Designing an antibody Fv against ribosomal protein S8

The target is 30S ribosomal protein S8 from a Micrarchaeota archaeon: MSVDPFAEVVNQIKTSARVGKREIILKRNNRLIRNVLNVLKEEGYIQGFELIGDGYLQMLKVTLIPERIREFQVVNPRTPVKYLEIIQKEMQYLPSYVEGILILTTPKGVMSNRKAKELKIGGRIIAYIF

The starting Fv, numbered sequentially along each chain (H: heavy, L: light, no prefix for target residues), is: VH: EVQLQQSGPELVKPGASVKMSCKASGYTYGGRFMHWVKQKPGQGLEWIGYIILGVGITKYNEKFKGKATLTSDKSSSTAYMELSSLTSEDSAVYYCARGATMAYWGQGTLVTVSA VL: DIVMTQSPATLSVTPGDRVSLSCRASQSIIENVHWYRQKSHESPRLLIKYATTLESGIPSRFSGSGSGSDFTLSINSVEPEDVGVYYCQNDLYYPYTFGSGTKLEIK

Predicted complex (target, then binder):
């Protein structure tokens, strides 16, 4: 039995983008999911998201950019990476050094591999998208 | 280190149109949103809309639909905004700003509509 | 439209003072608020994104707090270069909206 809301969201986004859906509703809503959605927006994989429902039960309406999403996978187990190792991990998960991103948790928040390299910090890889 | 260079100031008559540009230099794979923001002299900031470079998707503040038209040249990373049917209310500085969080701003284009 | 209400409209301070600038959204925008400073005759500059995250290159004397509909930008020791107008901005609901601004000035 899966209890990982993040993995469900990643899979729902991936499968919906593959069939060309532009709007989806996520029934899972937590801080990690929202932080990842903000990274996806910043990197141009989604247009954005908004809350729907009342303040007690809140779902996320996400507007995808399906033509930008070829693959989106969680990384299990979440993989530690030092700042200087990020490039090696890029080659492991991404189709090229110019396509896609790794999504990391770090002491300074959830961010892309590009932001992590700019800040010269490591973290844990939780997903990748291209 | 994204740098945004906007086209120079425009002095135009009421009823005319103006098209301004915003050229991005320096590259990043992210930050594809190009926003446009209006600031009348001595006033605050008003969001006009954005265009997503590469795919050309636009989103407008409803107040500016019919006034502003956002386009881009996919090959040069240049965004354009055209303002139509100009009135004195359109006299302002217009900024382009890049990134979902508007992290990089151009220097602004002053538009003066002189009756 | 989300109304972003900033207070005070003007804040006069002495260098070294700790200051706090308030921003209230007309409904919850979670943490989707950004803060900008605009110095006289300059473009706005992003200071803080997503309520609390300091943008690269911004001095650590700046910080942000809040969630939901009430947000605060703090400067723990104001310097003369901090003079300008500070704007908060909603980026959760369209249209994106800015507050009316807080002008920070030195006595």
């Amino acid at each position: 039995m899966s209890v990982d809301p993040f993995a469900e969201v990643v899979n729902q986004i991936k499968t919906s983008a593959r069939v060309g859906k532009r709007e989806i509703i996520l029934k899972r809503n937590n801080r990690l999911i929202r932080n990842v959605l903000n990274v996806l927006k910043e990197e141009g994989y989604i247009q954005g998201f908004e809350l729907i429902g009342d303040g007690y039960l809140q779902m996320l309406k996400v507007t995808l950019i399906p033509e930008r999403i070829r693959e989106f996978q969680v990384v299990n187990p979440r993989t530690p990476v030092k700042y200087l190792e990020i490039i090696q991990k890029e080659m492991q998960y991404l189709p090229s050094y110019v396509e896609g991103i790794l999504i990391l948790t770090t002491p300074k928040g959830v961010m892309s591999n590009r932001k992590a390299k700019e800040l010269k910090i490591g973290g844990r890889i939780i997903a990748y998208i291209f | 280190e994204v740098q945004l260079q906007q086209s120079g100031p425009e002095l135009v008559k009421p009823g005319a149109s103006v098209k301004m540009s915003c050229k991005a230099s320096g590259y990043t794979y992210g930050g594809r949103f190009m926003h446009w923001v209006k600031q009348k002299p001595g006033q605050g900031l008003e969001w006009i809309g954005y265009i997503i470079l590469g795919v050309g998707i636009t989103k407008y503040n409803e107040k500016f639909k019919g006034k502003a038209t956002l386009t881009s040249d996919k090959s040069s990373s240049t965004a354009y905004m055209e303002l139509s049917s100009l009135t004195s209310e359109d006299s302002a500085v217009y900024y382009c700003a890049r990134g979902a969080t508007m992290a990089y701003w151009g220097q602004g284009t002053l538009v003066t509509v002189s009756a | 439209d989300i109304v972003m209400t900033q207070s005070p409209a003007t804040l006069s301070v002495t260098p070294g003072d700790r200051v706090s600038l308030s921003c209230r959204a007309s409904q919850s925008i979670i943490e989707n608020v950004h803060w900008y400073r605009q110095k006289s005759h300059e473009s706005p500059r992003l200071l803080i994104k997503y309520a609390t995250t300091l943008e690269s290159g911004i001095p650590s004397r700046f910080s942000g707090s809040g969630s939901g509909s009430d947000f605060t930008l703090s400067i723990n020791s104001v310097e003369p270069e901090d003079v300008g107008v500070y704007y908060c901005q909603n980026d959760l609901y369209y249209p994106y909206t800015f507050g009316s601004g807080t002008k920070l000035e030195i006595k």

All structures and binding outcomes here are computer predictions, not measurements.

Does asparagine in place of H:Ile57 raise, lower or preserve binding? It lowers predicted binding sharply. This CDR-H2 isoleucine rests against Ile65 in a target loop, whereas asparagine only grazes Arg22 and Gln47, and L:Tyr93 also loses touch with Glu50. A polar amide is probably a poor partner for that hydrophobic spot. The starting design remains the incumbent, the best so far, on which each step builds.

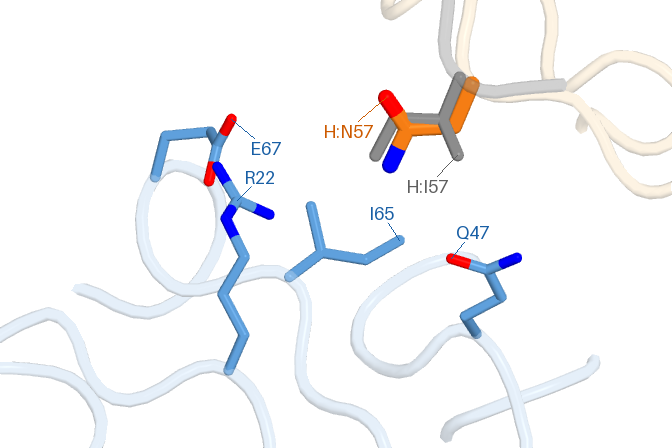
Asparagine in place of H:Ile57 near Arg22, Gln47, Ile65 and Glu67, with the old side chain gray, the new one orange and target residues blue. Throughout, dashed lines are the polar contacts of just the one model drawn; a bond that most other predictions lack is treated as absent in the text.

Is binding gained or reduced with leucine in place of H:Thr101? Neither, in the model. The CDR-H3 leucine leans on Glu42, which threonine hardly reaches, while L:Leu92 picks up Leu51 and L:Tyr93 lets go of Glu50. Nonpolar contact with a charged residue may be worth little, and threonine stays.

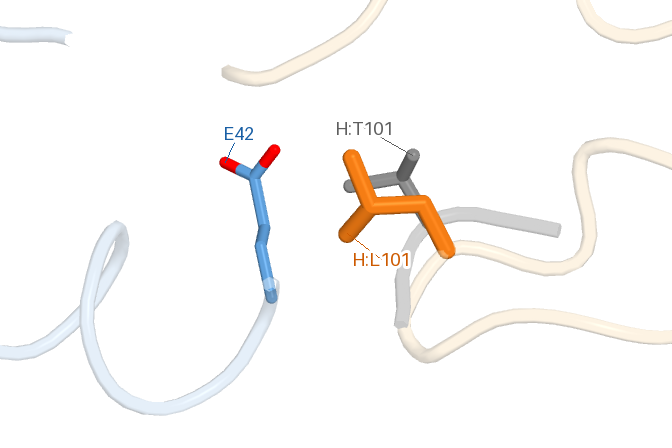
Leucine in place of H:Thr101, beside Glu42.

Is a variant with isoleucine in place of H:Thr28 and leucine in place of L:Ile30 worth synthesizing for tighter binding? Likely so, as predicted binding improves. Position H:28 makes no lasting contact either way, and the CDR-L1 leucine meets Arg34 and Leu51 as isoleucine does. The gains appear nearby: L:Glu31 forms a salt bridge with Arg31, L:Leu92 reaches Glu50, and L:Tyr93 hydrogen-bonds to the Leu51 backbone. The light chain may be better seated, though neither substitution can be credited alone. Both enter the incumbent.

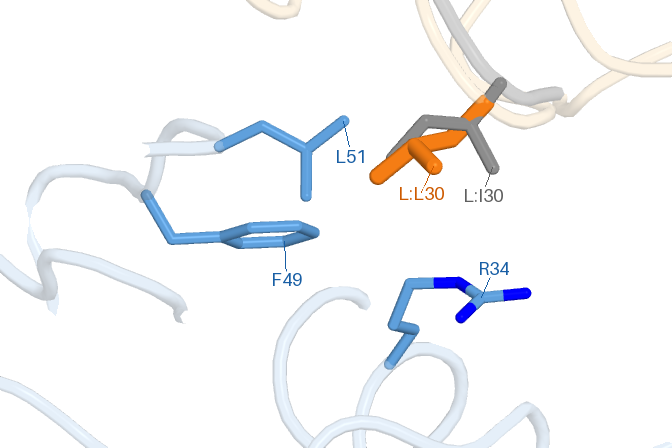
Leucine in place of L:Ile30, with Arg34, Phe49 and Leu51.

Do asparagine in place of H:Gly30 and aspartate in place of L:Asn32 push affinity up or down? Far down, by prediction. The backbone of H:Asn30 gains a hydrogen bond to Arg68, but H:Arg32 stops resting against that residue. In CDR-L1, aspartate loses the hydrogen bond to Asn38 on a target helix, perhaps because it lacks the amide's ability to donate one. Either substitution could be responsible, and both are dropped.

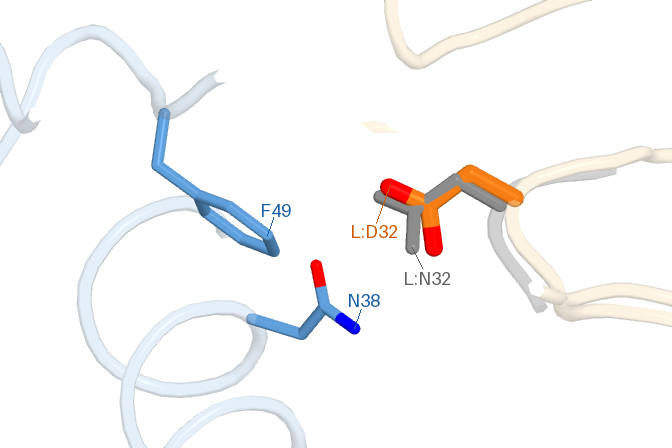
Aspartate in place of L:Asn32, near Asn38 and Phe49.

Are lysine in place of H:Ile52 and serine in place of L:Tyr93 harmful or helpful to the complex? Very harmful, the model says. Lysine gives up isoleucine's contact with Gln47, and the short serine in CDR-L3 neither lies along Glu50 nor bonds to the Leu51 backbone. H:Arg32, H:Phe33 and H:Ile57 lose contacts too. Both chains seem to loosen their hold around the target's strand, and the incumbent stands.

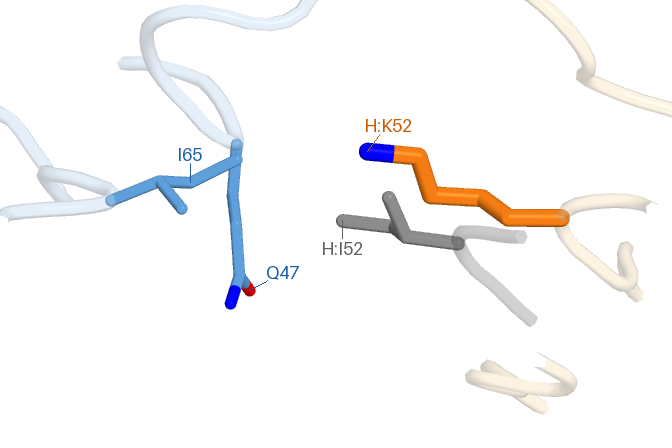
Lysine in place of H:Ile52, near Gln47 and Ile65.

Can you order serine in place of H:Val55 and valine in place of L:Leu30 without worrying about losing binding? No, binding is expected to drop. L:Val30 still touches Arg34 and Leu51, but the CDR-H2 serine abandons valine's contact with Arg68. That is the visible loss, although the smaller side chain at L:30 may also cost something. Neither is kept.

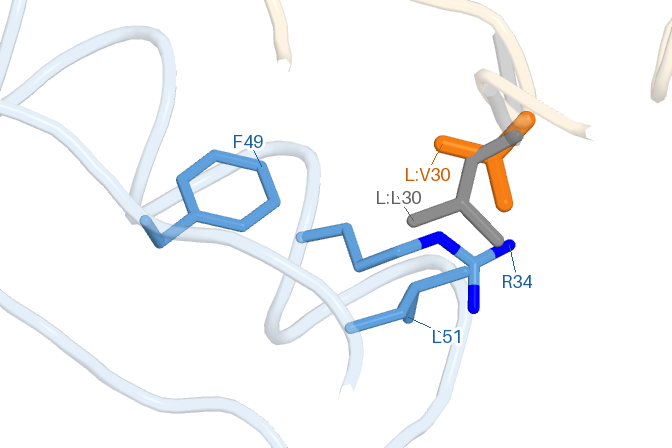
Valine in place of L:Leu30, with Arg34, Phe49 and Leu51.

Does tryptophan in place of H:Tyr27 raise, lower or preserve binding? It roughly preserves it in the prediction. The CDR-H1 tyrosine only brushes Arg114, and tryptophan finds no stable partner. A larger ring seems to offer nothing at this fringe, so tyrosine stays.

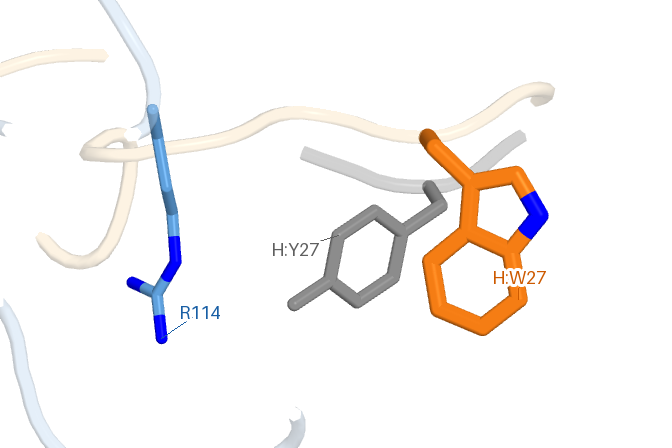
Tryptophan in place of H:Tyr27, near Arg114.

Is binding gained or reduced with tryptophan in place of H:Val55, asparagine in place of L:Asp91 and proline in place of L:Leu92? Predicted binding is greatly reduced. The model cannot place this variant reliably, so its contacts are unknown. The original residues meet Arg68, form a salt bridge with Lys41, and cover Phe49 and Glu50, respectively. Added bulk, lost charge or a proline-constrained CDR-L3 could each be to blame. All are discarded.

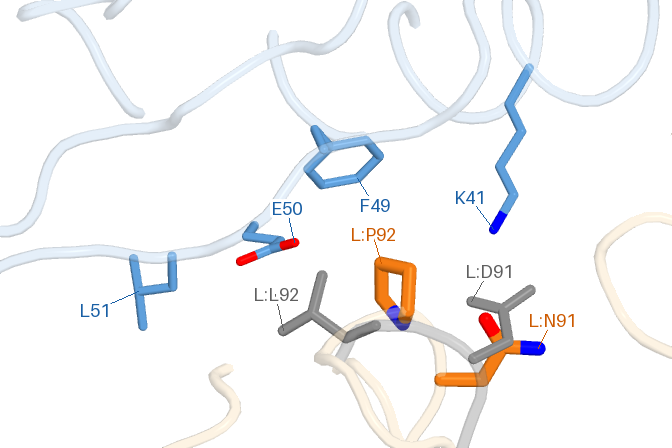
Proline in place of L:Leu92 and asparagine in place of L:Asp91, with Lys41, Phe49, Glu50 and Leu51.

Is it worth making a variant with phenylalanine in place of H:Tyr29, phenylalanine in place of L:Tyr50 and isoleucine in place of L:Tyr94? Probably, since modelled binding improves. H:Phe29 stays against Arg114, and L:Phe50 in CDR-L2 stays against Asn38 and Glu42. The tyrosine's hydrogen bond to Glu42 disappears, but the framework residue L:Lys49 forms a salt bridge there, possibly compensating. L:Ile94 makes no lasting contact, and H:Ile52 takes over Ile65 from H:Ile57. The credit cannot be divided, and all three join the incumbent.

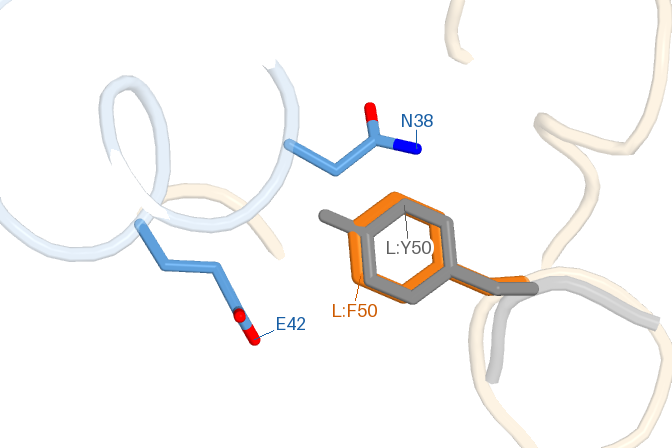
Phenylalanine in place of L:Tyr50, beside Asn38 and Glu42.

Which way does affinity move with arginine in place of H:Ile57, glutamine in place of H:Thr101 and threonine in place of L:Ser56? Down, in the calculation. Arginine gains a hydrogen bond to Gln47 and a salt bridge with Glu67, but brings its positive charge close to Arg22. H:Gln101 merely skims Glu42, while L:Thr56 loses serine's hydrogen bonds to Lys115 and Glu118. The H:Ile52 contact with Ile65 and the bond from the L:Asp91 backbone to Lys41 also go, though H:Val55 reaches Ile65. Repulsion and scattered losses may outweigh the new bonds, and the set is rejected.

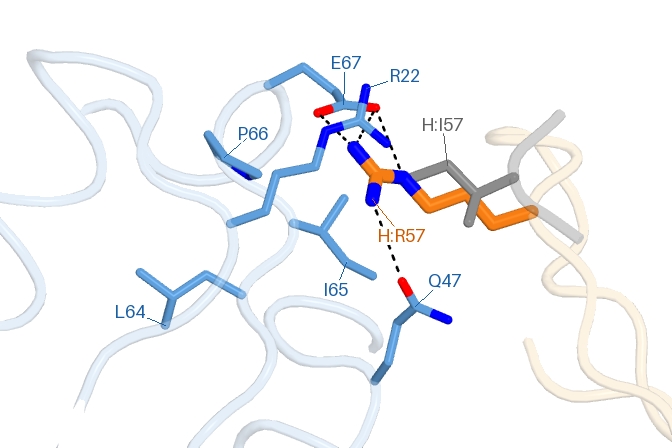
Arginine in place of H:Ile57, among Arg22, Gln47, Ile65 and Glu67.

Do tyrosine in place of H:Phe29 and tyrosine in place of H:Phe33 harm or help the complex? They are predicted to harm it. The restored H:Tyr29 still meets Arg114. H:Tyr33 keeps Lys41 and trades close contact with Gln47 for hydrogen bonds to the backbone of Ile46 and Gln47. Meanwhile H:Ile52 leaves Ile65 and L:Ser56 loses its bond to Glu118. The new hydrogen bonds may not repay the cost of taking a hydroxyl out of water, but neither substitution is tested alone. Both phenylalanines stay.

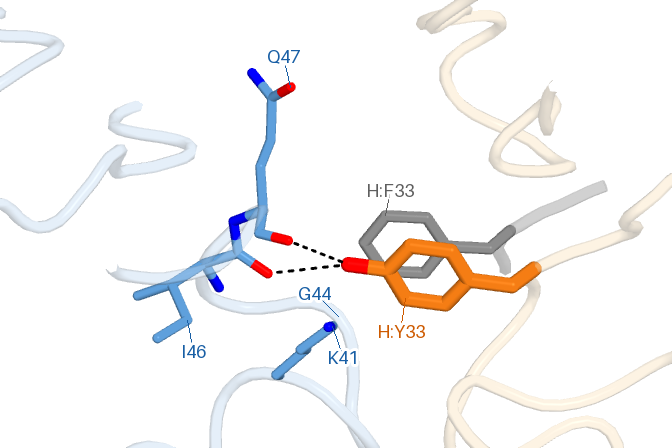
Tyrosine in place of H:Phe33, with Lys41, Gly44, Ile46 and Gln47.

Can you safely order valine in place of H:Phe29, isoleucine in place of H:Lys59 and phenylalanine in place of L:Tyr93? No, the model expects weaker binding. Valine fails to reach Arg114, and position H:59 remains marginal to Gln47. L:Phe93 still lies along Glu50 but, lacking the hydroxyl, loses the bond to the Leu51 backbone. Either lost contact could matter, and the incumbent is unchanged.

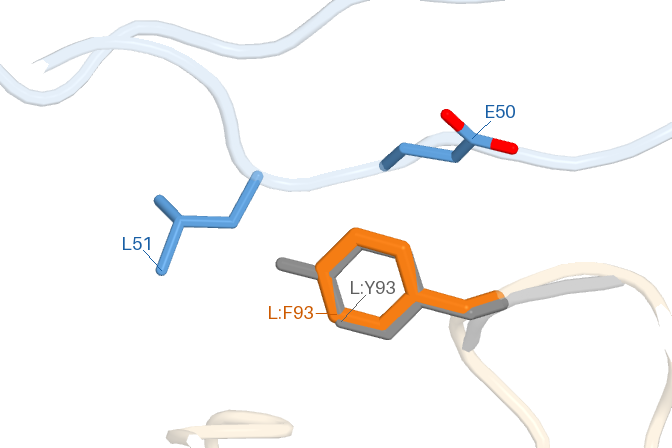
Phenylalanine in place of L:Tyr93, beside Glu50 and Leu51.

Do tyrosine in place of L:Asn32 and glutamine in place of L:Asp91 raise, lower or preserve binding? They lower it steeply in the model. Tyrosine keeps a hydrogen bond to Asn38 and spreads across Arg34 and Phe49, but neutral glutamine loses both the salt bridge and the backbone bond to Lys41. H:Ile52, L:Lys49 and L:Ser56 shed contacts as well. Losing the charge pair is a plausible cause, though the bulky ring may contribute. Neither is carried forward.

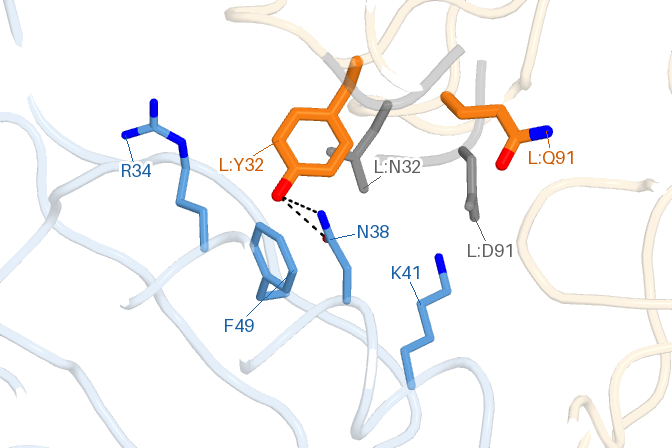
Tyrosine in place of L:Asn32 and glutamine in place of L:Asp91, with Arg34, Asn38, Lys41 and Phe49.

Is binding gained or reduced with glutamine in place of L:Asn32? Gained, by prediction. The longer amide keeps the hydrogen bond to Asn38 and also reaches Phe49. H:Ile57 returns to Ile65, the H:Ala100 backbone bonds to Glu42, and L:Glu31 settles against Arg34. These apparently outweigh the loss of the L:Lys49 salt bridge, the L:Ser56 bond to Glu118 and the L:Asp91 backbone bond to Lys41. As the only substitution in this step, glutamine earns the credit and enters the incumbent.

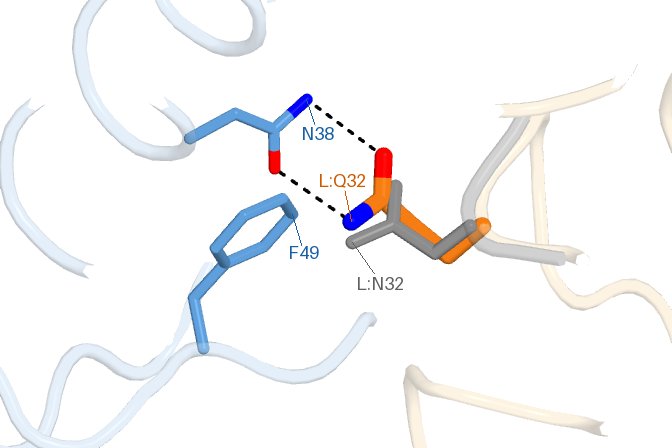
Glutamine in place of L:Asn32, beside Asn38 and Phe49.

Is glycine in place of L:Ser56 worth synthesizing for tighter binding? Probably not, as computed binding is about the same. In this incumbent the serine only grazes Lys115, so there seems little to lose when glycine makes no contact. Serine stays.

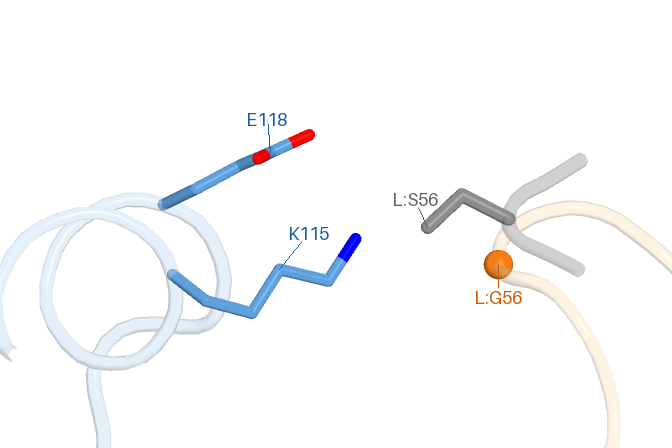
Glycine in place of L:Ser56, near Lys115 and Glu118.

Would you expect phenylalanine in place of H:Ile57 and phenylalanine in place of L:Tyr96 to push affinity up or down? The prediction is far down. H:Phe57 keeps Gln47 but meets Arg22 instead of Ile65, and L:Phe96 cannot make tyrosine's hydrogen bond to Lys41. The H:Ala100 bond to Glu42 also goes. Contacts regained by L:Lys49, L:Phe50 and L:Ser56 do not make up the difference, suggesting that Lys41, Ile65 or both matter more. The pair is dropped.

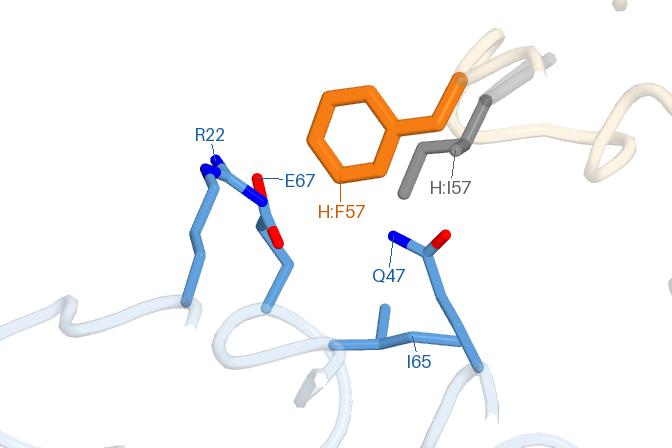
Phenylalanine in place of H:Ile57, among Arg22, Gln47, Ile65 and Glu67.

Is isoleucine in place of L:Leu92 harmful or helpful to the complex? Roughly neutral, in the model. Both isomers cover Phe49 and Glu50 on the target's strand, which seems to accept either branching pattern. Leucine is retained.

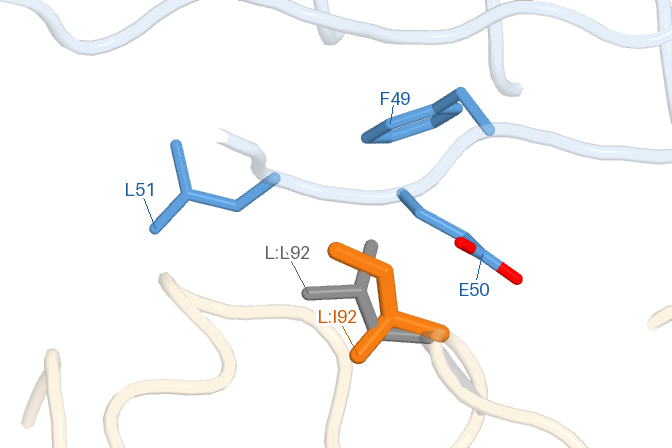
Isoleucine in place of L:Leu92, with Phe49, Glu50 and Leu51.

The best design overall carries H:Ile28, H:Phe29, L:Leu30, L:Gln32, L:Phe50 and L:Ile94. Its interface is confidently modelled, and it is predicted to bind far better than the start: VH: EVQLQQSGPELVKPGASVKMSCKASGYIFGGRFMHWVKQKPGQGLEWIGYIILGVGITKYNEKFKGKATLTSDKSSSTAYMELSSLTSEDSAVYYCARGATMAYWGQGTLVTVSA VL: DIVMTQSPATLSVTPGDRVSLSCRASQSILEQVHWYRQKSHESPRLLIKFATTLESGIPSRFSGSGSGSDFTLSINSVEPEDVGVYYCQNDLYIPYTFGSGTKLEIK

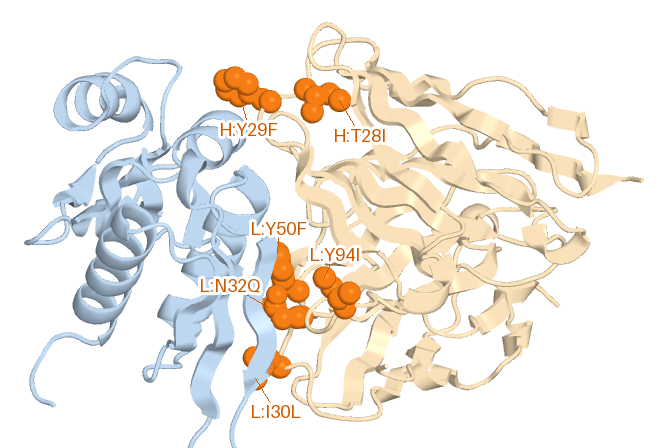
The final complex, with the target pale blue, the binder pale orange and side chains that differ from the start as orange spheres.

So what does this target want from a binder? Along the helix, the predictions favor polar partners: an acid at L:31 for Arg31 and Arg34, glutamine at L:32 to link Asn38 with Phe49, and aspartate at L:91 with tyrosine at L:96 for Lys41. Along the strand, they favor phenylalanine at H:33 and tyrosine at H:50 for Gln47, leucine or isoleucine at L:92, leucine at L:30, and a tyrosine at L:93 that can bond to the Leu51 backbone. Isoleucine at H:52 and H:57 and valine at H:55 suit the surface running from Gln47 to Ile65 and Arg68. Phenylalanines at H:29 and L:50 cover Arg114 and Asn38.

The predictions argue against removing the polar partners of Lys41, shrinking the side chains that reach Arg68, Arg114 or Glu50, and putting a polar, charged or aromatic residue at H:57. Most of these warnings come from combined substitutions, so they are less certain than the single-substitution results for asparagine at H:57 and glutamine at L:32. The substitutions tried alone at H:27, H:101 and L:56 make little predicted difference, and a new hydrogen bond or salt bridge is no guarantee of a gain when other contacts give way.